Nanobody substitutions against a Coxiellaceae imine deaminase

The starting design was a 119-residue nanobody directed at a reactive intermediate/imine deaminase from a Coxiellaceae bacterium. Numbering runs sequentially along each chain, without an antibody scheme.

Target: MTISSIHTDNAAQPIGPYQQACCFEKILWTSGQIGLHPETGTLTQDPQKQIQQALDNCQAILQAGNSDWQHVIKATLFTTDMTLMPIINDLYTTHLGSHRPARSCVEVSQLPKGACFEIELVAIQNPTN

Starting nanobody: QVQLVESGGGLVQAGGSLRLSCAASGSSVKENLMGWYRQAPGKQRELVAAISRGDLIAYADSVKGRFTISRDNAKNTVYLQMNSLKPGDTAVYYCNLIKVGYGGERDYWGQGTQVTVSS

Backbone model:
């Protein structure tokens, strides 16, 4: 049994000692994703754009790991400002459609690079055969 | 009872400026997500700018660099400074307050103020 890693150029490159995702036994765990742009590595100060980019980074990682939003089983959300939840929920729901995975959201004092939002996912990979 | 009263709209020539005000009562502009939305005839209401409790600010792409949202917590008022106005900015502008509480989200809207930009 082997832990594998996922990498894609379509999501933000790691900025520390981690993989974009790891897989074991058809389960995929993403690292926490902040709104870093996959090509420039920049983080806008606009919270709506940060949230959107973090979600887009998750989408790219899911796709690279042979998964999608419909196979997410757990989402963990971190924000530095809980009053952003209306914006977070609007953009999050756009990706999820009608699917409702288990979810936690917490307010934290700081996130990497001064981000306002971070999300990590646990998902089931599609059957490979 | 939360009430939002917008003011400062009017007719202005392209390239001009306006400052919209939204006076809130019954809830705090400091503690909630505050926003400005607009709706042009025949179009859906769209976000123009929002400011969070932590002063994180979002802008629509079409207004970034020209519009500035701000608030005065002592006056319980939110502002939208609109510079370099274009005819495409013509719309009814609405103030929005969203309370995020234990039971979910509750949003409140003002009556709107008309902004008309002539060419």
């Amino acid at each position: 049994m082997t832990i594998s890693s996922i990498h894609t150029d379509n999501a933000a490159q790691p900025i520390g000692p981690y993989q974009q995702a790891c897989c074991f036994e058809k389960i995929l765990w993403t690292s926490g994703q902040i709104g870093l742009h996959p090509e420039t590595g920049t983080l806008t100060q606009d919270p709506q754009k940060q949230i959107q980019q973090a979600l887009d980074n998750c989408q790219a990682i899911l796709q690279a790991g042979n998964s999608d939003w419909q196979h997410v089983i757990k989402a963990t959300l971190f924000t530095t400002d809980m009053t952003l939840m209306p914006i977070i929920n609007d953009l999050y729901t756009t990706h999820l459609g009608s699917h409702r995975p288990a979810r936690s959201c917490v307010e934290v004092s700081q996130l990497p690079k001064g981000a306002c939002f971070e999300i990590e996912l646990v998902a089931i990979q599609n059957p490979t055969n | 009872q939360v009430q939002l009263v917008e003011s400062g709209g009017g007719l202005v020539q392209a390239g001009g400026s306006l400052r919209l005000s939204c006076a809130a009562s019954g809830s705090s502009v400091k503690e909630n997500l505050m926003g400005w939305y607009r709706q042009a005839p025949g179009k859906q209401r769209e976000l123009v700018a929002a400011i969070s409790r932590g002063d994180l600010i979002a802008y629509a792409d079409s207004v970034k660099g020209r519009f500035t949202i701000s608030r005065d917590n002592a006056k319980n008022t939110v502002y939208l400074q609109m510079n370099s106005l274009k005819p495409g900015d013509t719309a009814v502008y609405y103030c929005n307050l969203i309370k995020v509480g234990y039971g979910g989200e509750r949003d409140y809207w003002g009556q709107g103020t008309q902004v008309t930009v002539s060419s």

The binder's CDR2 lay against the target's Asp81, Thr83 and Leu84 and reached across to Pro47. Leu33 of CDR1 and Ile98, Val100 and Glu105 of CDR3 gathered around the target's helical Pro86, while framework Asp61 formed a salt bridge with target Lys49. All structures and outcomes here come from computation, and none from an assay. Each design was compared with the reference, the best design up to that point.

In the G54R+A58I+D107N variant, predicted recognition of the target was better. Arg54 kept glycine's backbone hydrogen bond to target Asp81, and added a hydrogen bond to the Thr80 backbone and a salt bridge with Glu107. Alanine at 58 had packed only on Pro47, whereas isoleucine also reached Gln48 and Ile87. Binder position 107 made no steady contact before or after. Nearby, binder Lys64 took over from Tyr59 as the partner of target Asp46. Charge pairing and fuller packing both plausibly helped, though neither was isolated. This design became the reference.

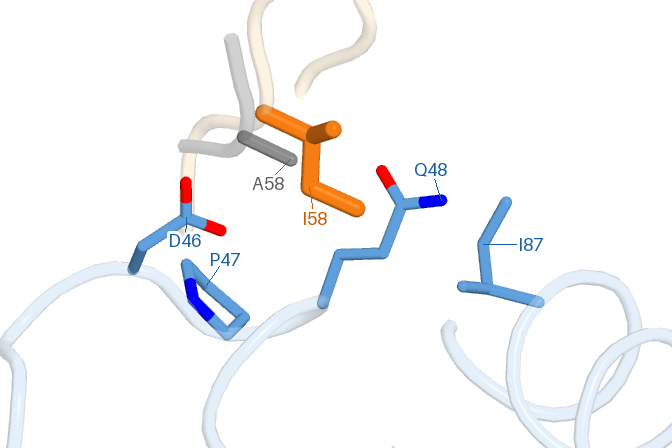
A58I beside target Asp46, Pro47, Gln48 and Ile87, with the old side chain gray, the new one orange and target residues blue. The close-ups each come from a single predicted structure, whose polar contacts are dashed; only those that persist from model to model count as bonds in the text.

When introduced into this binder, S52D severely impaired predicted binding. Ser52 had hydrogen-bonded to target Asp81 and packed on Leu84, and the variant could not be placed reliably on the target. Aspartate probably suffered from losing the hydroxyl donor and facing another negative charge.

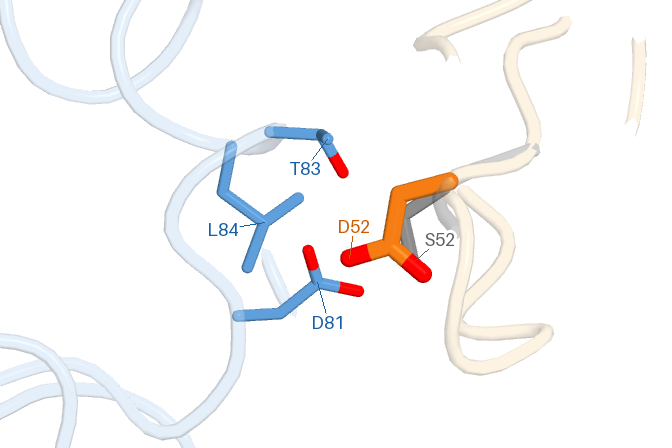
S52D, overlaid on the earlier pose, with target Asp81, Thr83 and Leu84.

Against the target, L56F+I58P+I98Y made for a much worse binder in the prediction. Leu56 had packed on target Leu84, and phenylalanine added Pro47, Asp81 and Cys116. However, Pro58 lost isoleucine's contact with Gln48, and although Tyr98 still met Pro86, binder Glu105 no longer did. Proline may have strained CDR2, or tyrosine may have crowded CDR3.

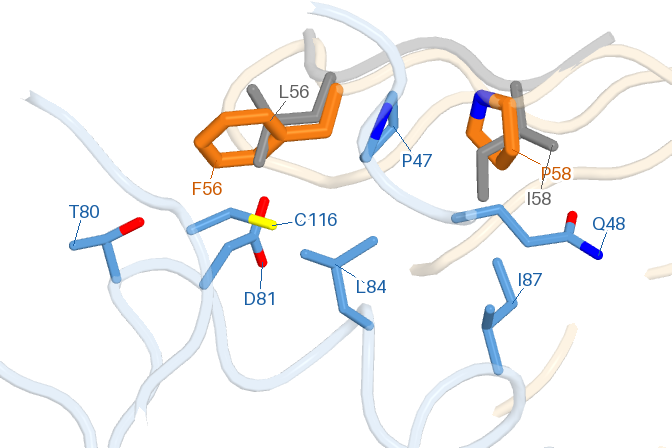
L56F and I58P with target Pro47, Gln48, Asp81, Leu84, Ile87 and Cys116.

The L33T+R54N+I98N variant was predicted to bind far worse. No dependable pose emerged. Leu33 had covered target Thr83, Pro86 and Ile87, Ile98 had rested on Pro86, and Arg54 had paired with Glu107. The substitutions removed both hydrophobic surface and a complementary charge, and their effects could not be separated.

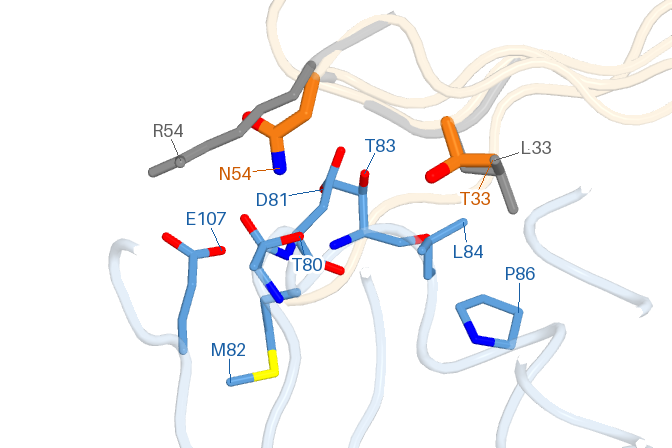
L33T and R54N, overlaid on the earlier pose, near target Thr80, Asp81, Thr83, Pro86 and Glu107.

When L56F alone was introduced into the reference, predicted binding was left essentially unchanged. The ring again extended leucine's contact with target Leu84 to Pro47, Asp81 and Cys116, so wider packing was evidently not enough for a gain. This also pointed to I58P, I98Y or the combination as the cause of the earlier loss. Leu56 was retained.

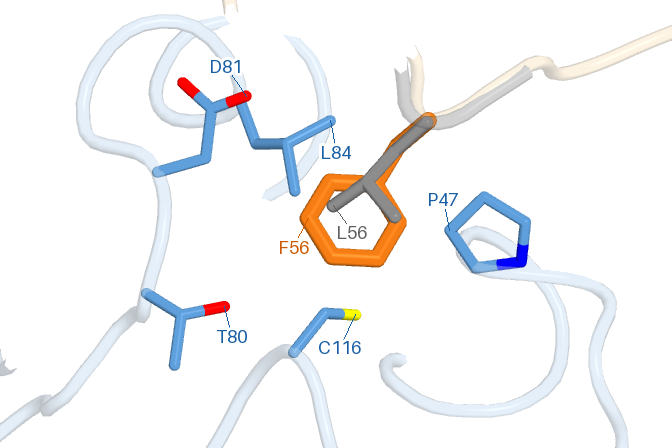
L56F with target Pro47, Thr80, Asp81, Leu84 and Cys116.

In the S52D+V100T+E105D variant, modelled recognition was far poorer. Val100 had packed on target Met85 and Pro86, while Glu105 had packed on Pro86 and hydrogen-bonded to Asn89. The variant had no reliable pose, but S52D had done the same alone, so little could be learned about the more polar threonine or the shorter aspartate in CDR3.

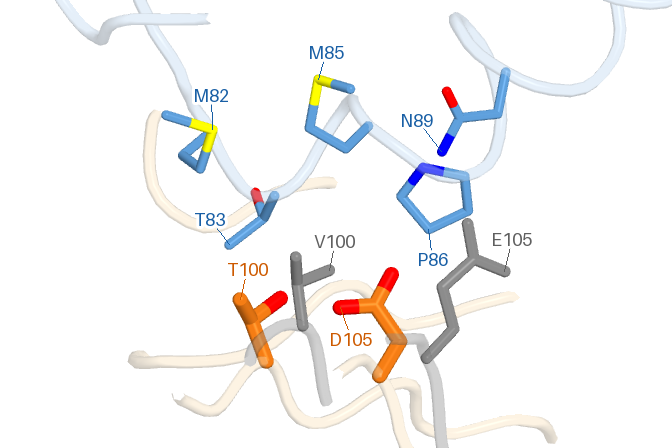
E105D and V100T, overlaid on the earlier pose, near target Met85, Pro86 and Asn89.

Introducing L56Y improved predicted binding. Like phenylalanine, tyrosine spread beyond target Leu84 to Pro47, Asp81 and Cys116, but it also hydrogen-bonded to Thr80. Since phenylalanine had been neutral, the hydroxyl was the likely source of the gain, which came despite binder Val100 losing contact with Met85. Tyr56 was carried into the reference.

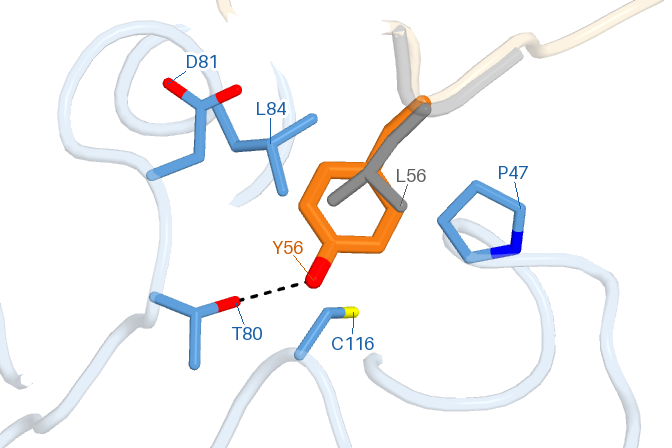
L56Y with target Pro47, Thr80, Asp81, Leu84 and Cys116.

S52Q made for a far worse binder in the model. Where serine had fitted against target Asp81 and Leu84, glutamine left the complex without a credible pose. Glutamine is neutral and can donate hydrogen bonds, so charge could not be the whole problem at this position. Space was probably tight as well.

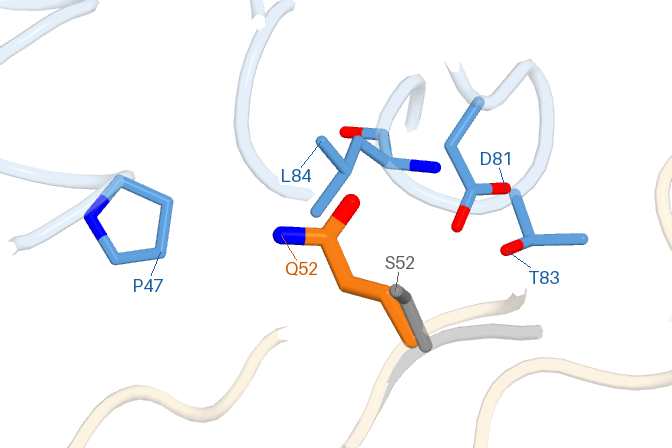
S52Q, overlaid on the earlier pose, with target Pro47, Asp81, Thr83 and Leu84.

The Y56F+Y102P+E105I variant was expected to bind the target worse. Phe56 preserved the ring's packing but gave up the hydrogen bond to target Thr80. Ile105 stayed on Pro86 without glutamate's bond to Asn89, and position 102 had no steady contact in either form. Either lost bond could have mattered, as could a proline in CDR3.

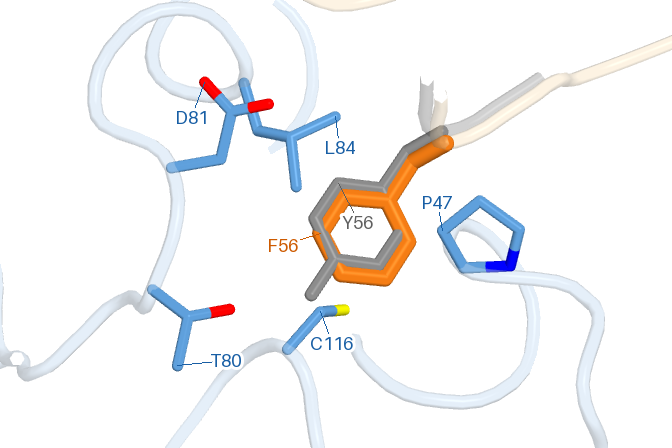
Y56F with target Pro47, Thr80, Asp81, Leu84 and Cys116.

When Y56F+I57L+E105I was introduced into the reference, predicted binding was weakened. The bonds to target Thr80 and Asn89 were again lost, while position 57 only grazed Pro47 as either isoleucine or leucine. The decline therefore did not require Pro102, and it fitted the earlier evidence for the Tyr56 hydroxyl.

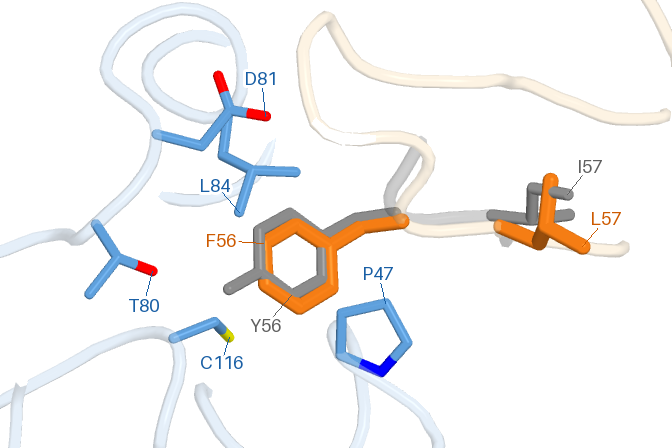
Y56F and I57L near target Pro47, Thr80, Asp81, Leu84 and Cys116.

In the N32D+S52G+I98D variant, computed recognition was much poorer. Gly52 lost serine's hydrogen bond to target Asp81 and its packing on Leu84. Asp98 set a charge against the nonpolar Pro86 where isoleucine had been, and binder Glu105 came away from Pro86 and Asn89. Position 32 remained marginal to Thr83. Both CDR2 and CDR3 appeared to have loosened their hold.

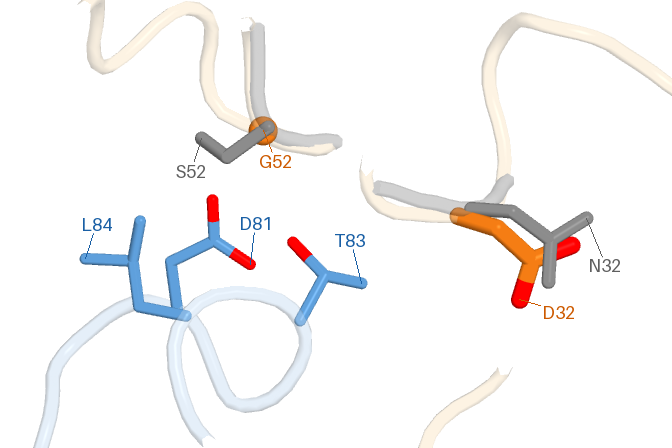
S52G and N32D near target Asp81, Thr83 and Leu84.

In this binder, S52G+Y56M+E105D sharply impaired predicted binding. Gly52 again lacked serine's bond to target Asp81. Met56 matched tyrosine's packing partners and made a backbone bond to Asp81, but neither it nor binder Arg54 hydrogen-bonded to Thr80. Asp105 scarcely reached Pro86 and missed Asn89. The thinning of the polar network was a plausible cause, with no single substitution clearly responsible.

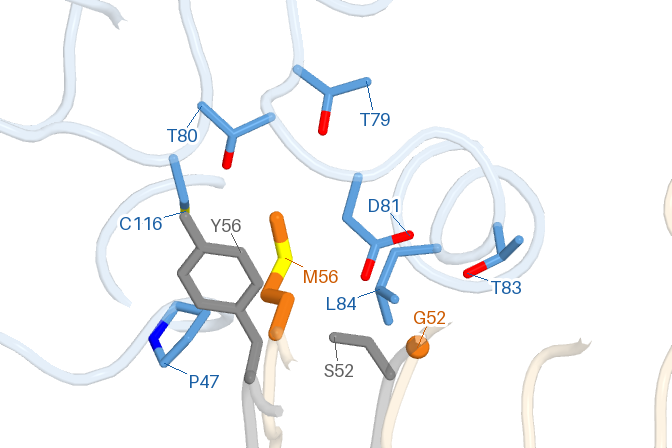
Y56M and S52G near target Pro47, Thr80, Asp81, Thr83, Leu84 and Cys116.

Against the target, I57L+I98A+E105I made for a better predicted binder. Leu57 remained peripheral, and Ala98 kept only a trace of isoleucine's contact with target Pro86. Ile105 gave up the Asn89 bond but now packed on Met85 as well as Pro86. The smaller residue at 98 may have let it settle onto that hydrophobic patch. I57L and E105I had also appeared in a weaker design with Phe56 and Ile98, so their value probably depended on context. All three substitutions entered the reference.

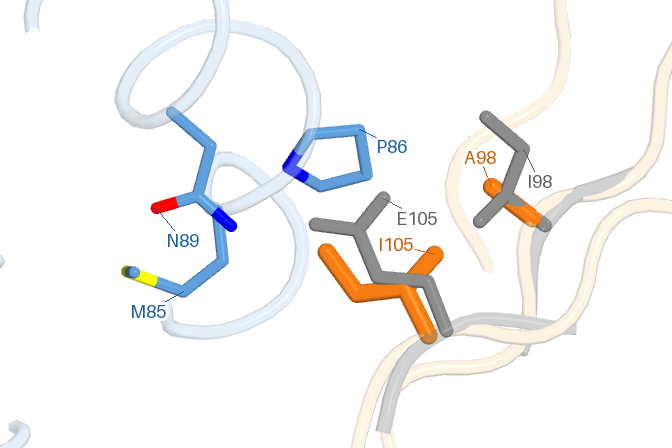
E105I and I98A with target Met85, Pro86 and Asn89.

The L33W+S52R+I58F variant was predicted to bind far worse. It yielded no trustworthy pose. Larger side chains had replaced Leu33 on target Thr83, Pro86 and Ile87, Ser52 on Asp81 and Leu84, and Ile58 on Pro47, Gln48 and Ile87. Crowding was a likely explanation, and arginine's possible attraction to Asp81 did not compensate.

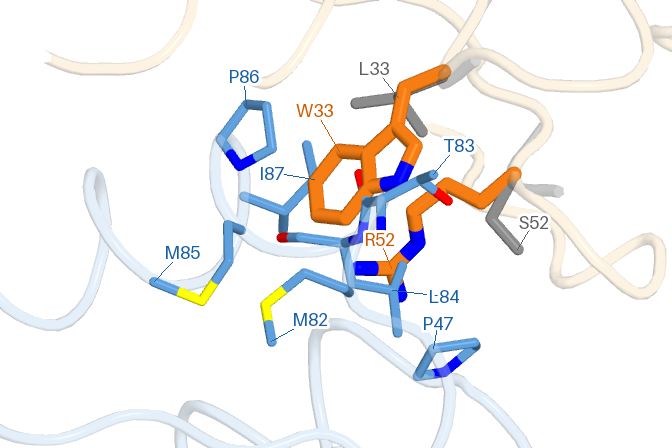
L33W and S52R, overlaid on the earlier pose, near target Pro47, Thr83, Leu84, Pro86 and Ile87.

When R53S was introduced into the reference, predicted binding was left about the same. Serine lost arginine's salt bridges with target Asp81 and Glu107, yet kept the backbone hydrogen bonds to Asp81 and Thr83 and the packing on Thr83. The main chain seemed to do the important work here, perhaps because binder Arg54 already paired with Glu107. The reference kept Arg53.

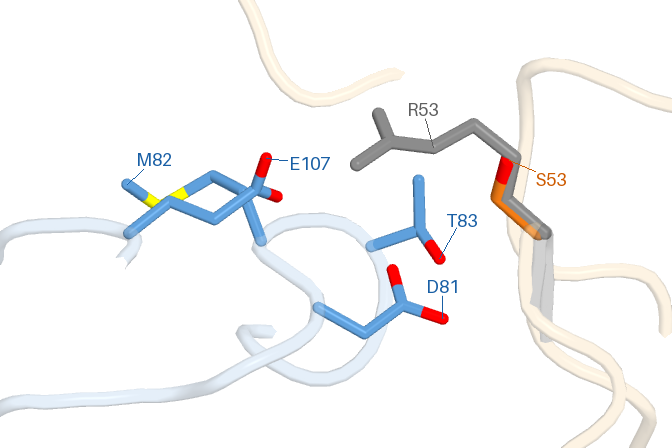
R53S with target Asp81, Met82, Thr83 and Glu107.

The best design overall carried G54R+L56Y+I57L+A58I+I98A+E105I+D107N. It was predicted to bind far better than the start, with a confidently modelled interface.

Final nanobody: QVQLVESGGGLVQAGGSLRLSCAASGSSVKENLMGWYRQAPGKQRELVAAISRRDYLIYADSVKGRFTISRDNAKNTVYLQMNSLKPGDTAVYYCNLAKVGYGGIRNYWGQGTQVTVSS

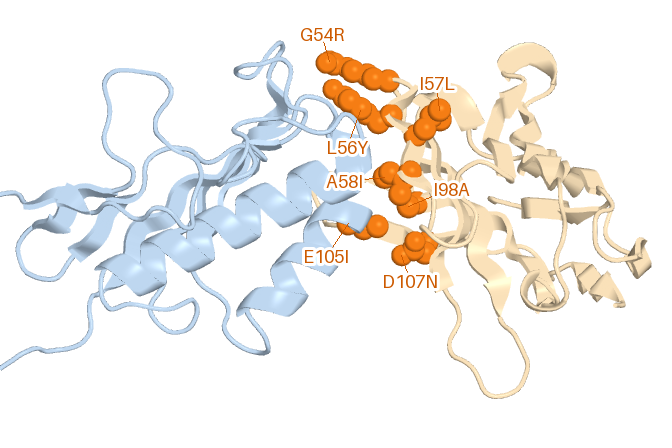
The final complex, with the target pale blue, the binder pale orange and side chains that differ from the start as orange spheres.

The predictions favored a binder anchored by CDR2 on the target's Thr80 to Leu84 stretch. That meant a small hydrogen-bond donor, serine, at 52 facing Asp81, and a tyrosine at 56 whose ring packed while its hydroxyl reached Thr80. Arginine at 54 suited target Glu107, although it was never tested alone, while position 53 appeared to need mainly its backbone. Around this core, the favored design placed aliphatic side chains on hydrophobic ground: Ile58 on target Pro47 and Ile87, Leu33 on Pro86 and Ile87, and Val100 and Ile105 on Met85 and Pro86, with a small Ala98 alongside. Framework Asp61 and Lys64 paired with target Lys49 and Asp46, but were not varied. The clearest things to avoid were replacing Ser52 and dropping the Tyr56 hydroxyl. Proline at 58, bulky aromatics at 33, 58 or 98, and polar residues at 33 or 98 also warranted caution, though they were seen only in combinations.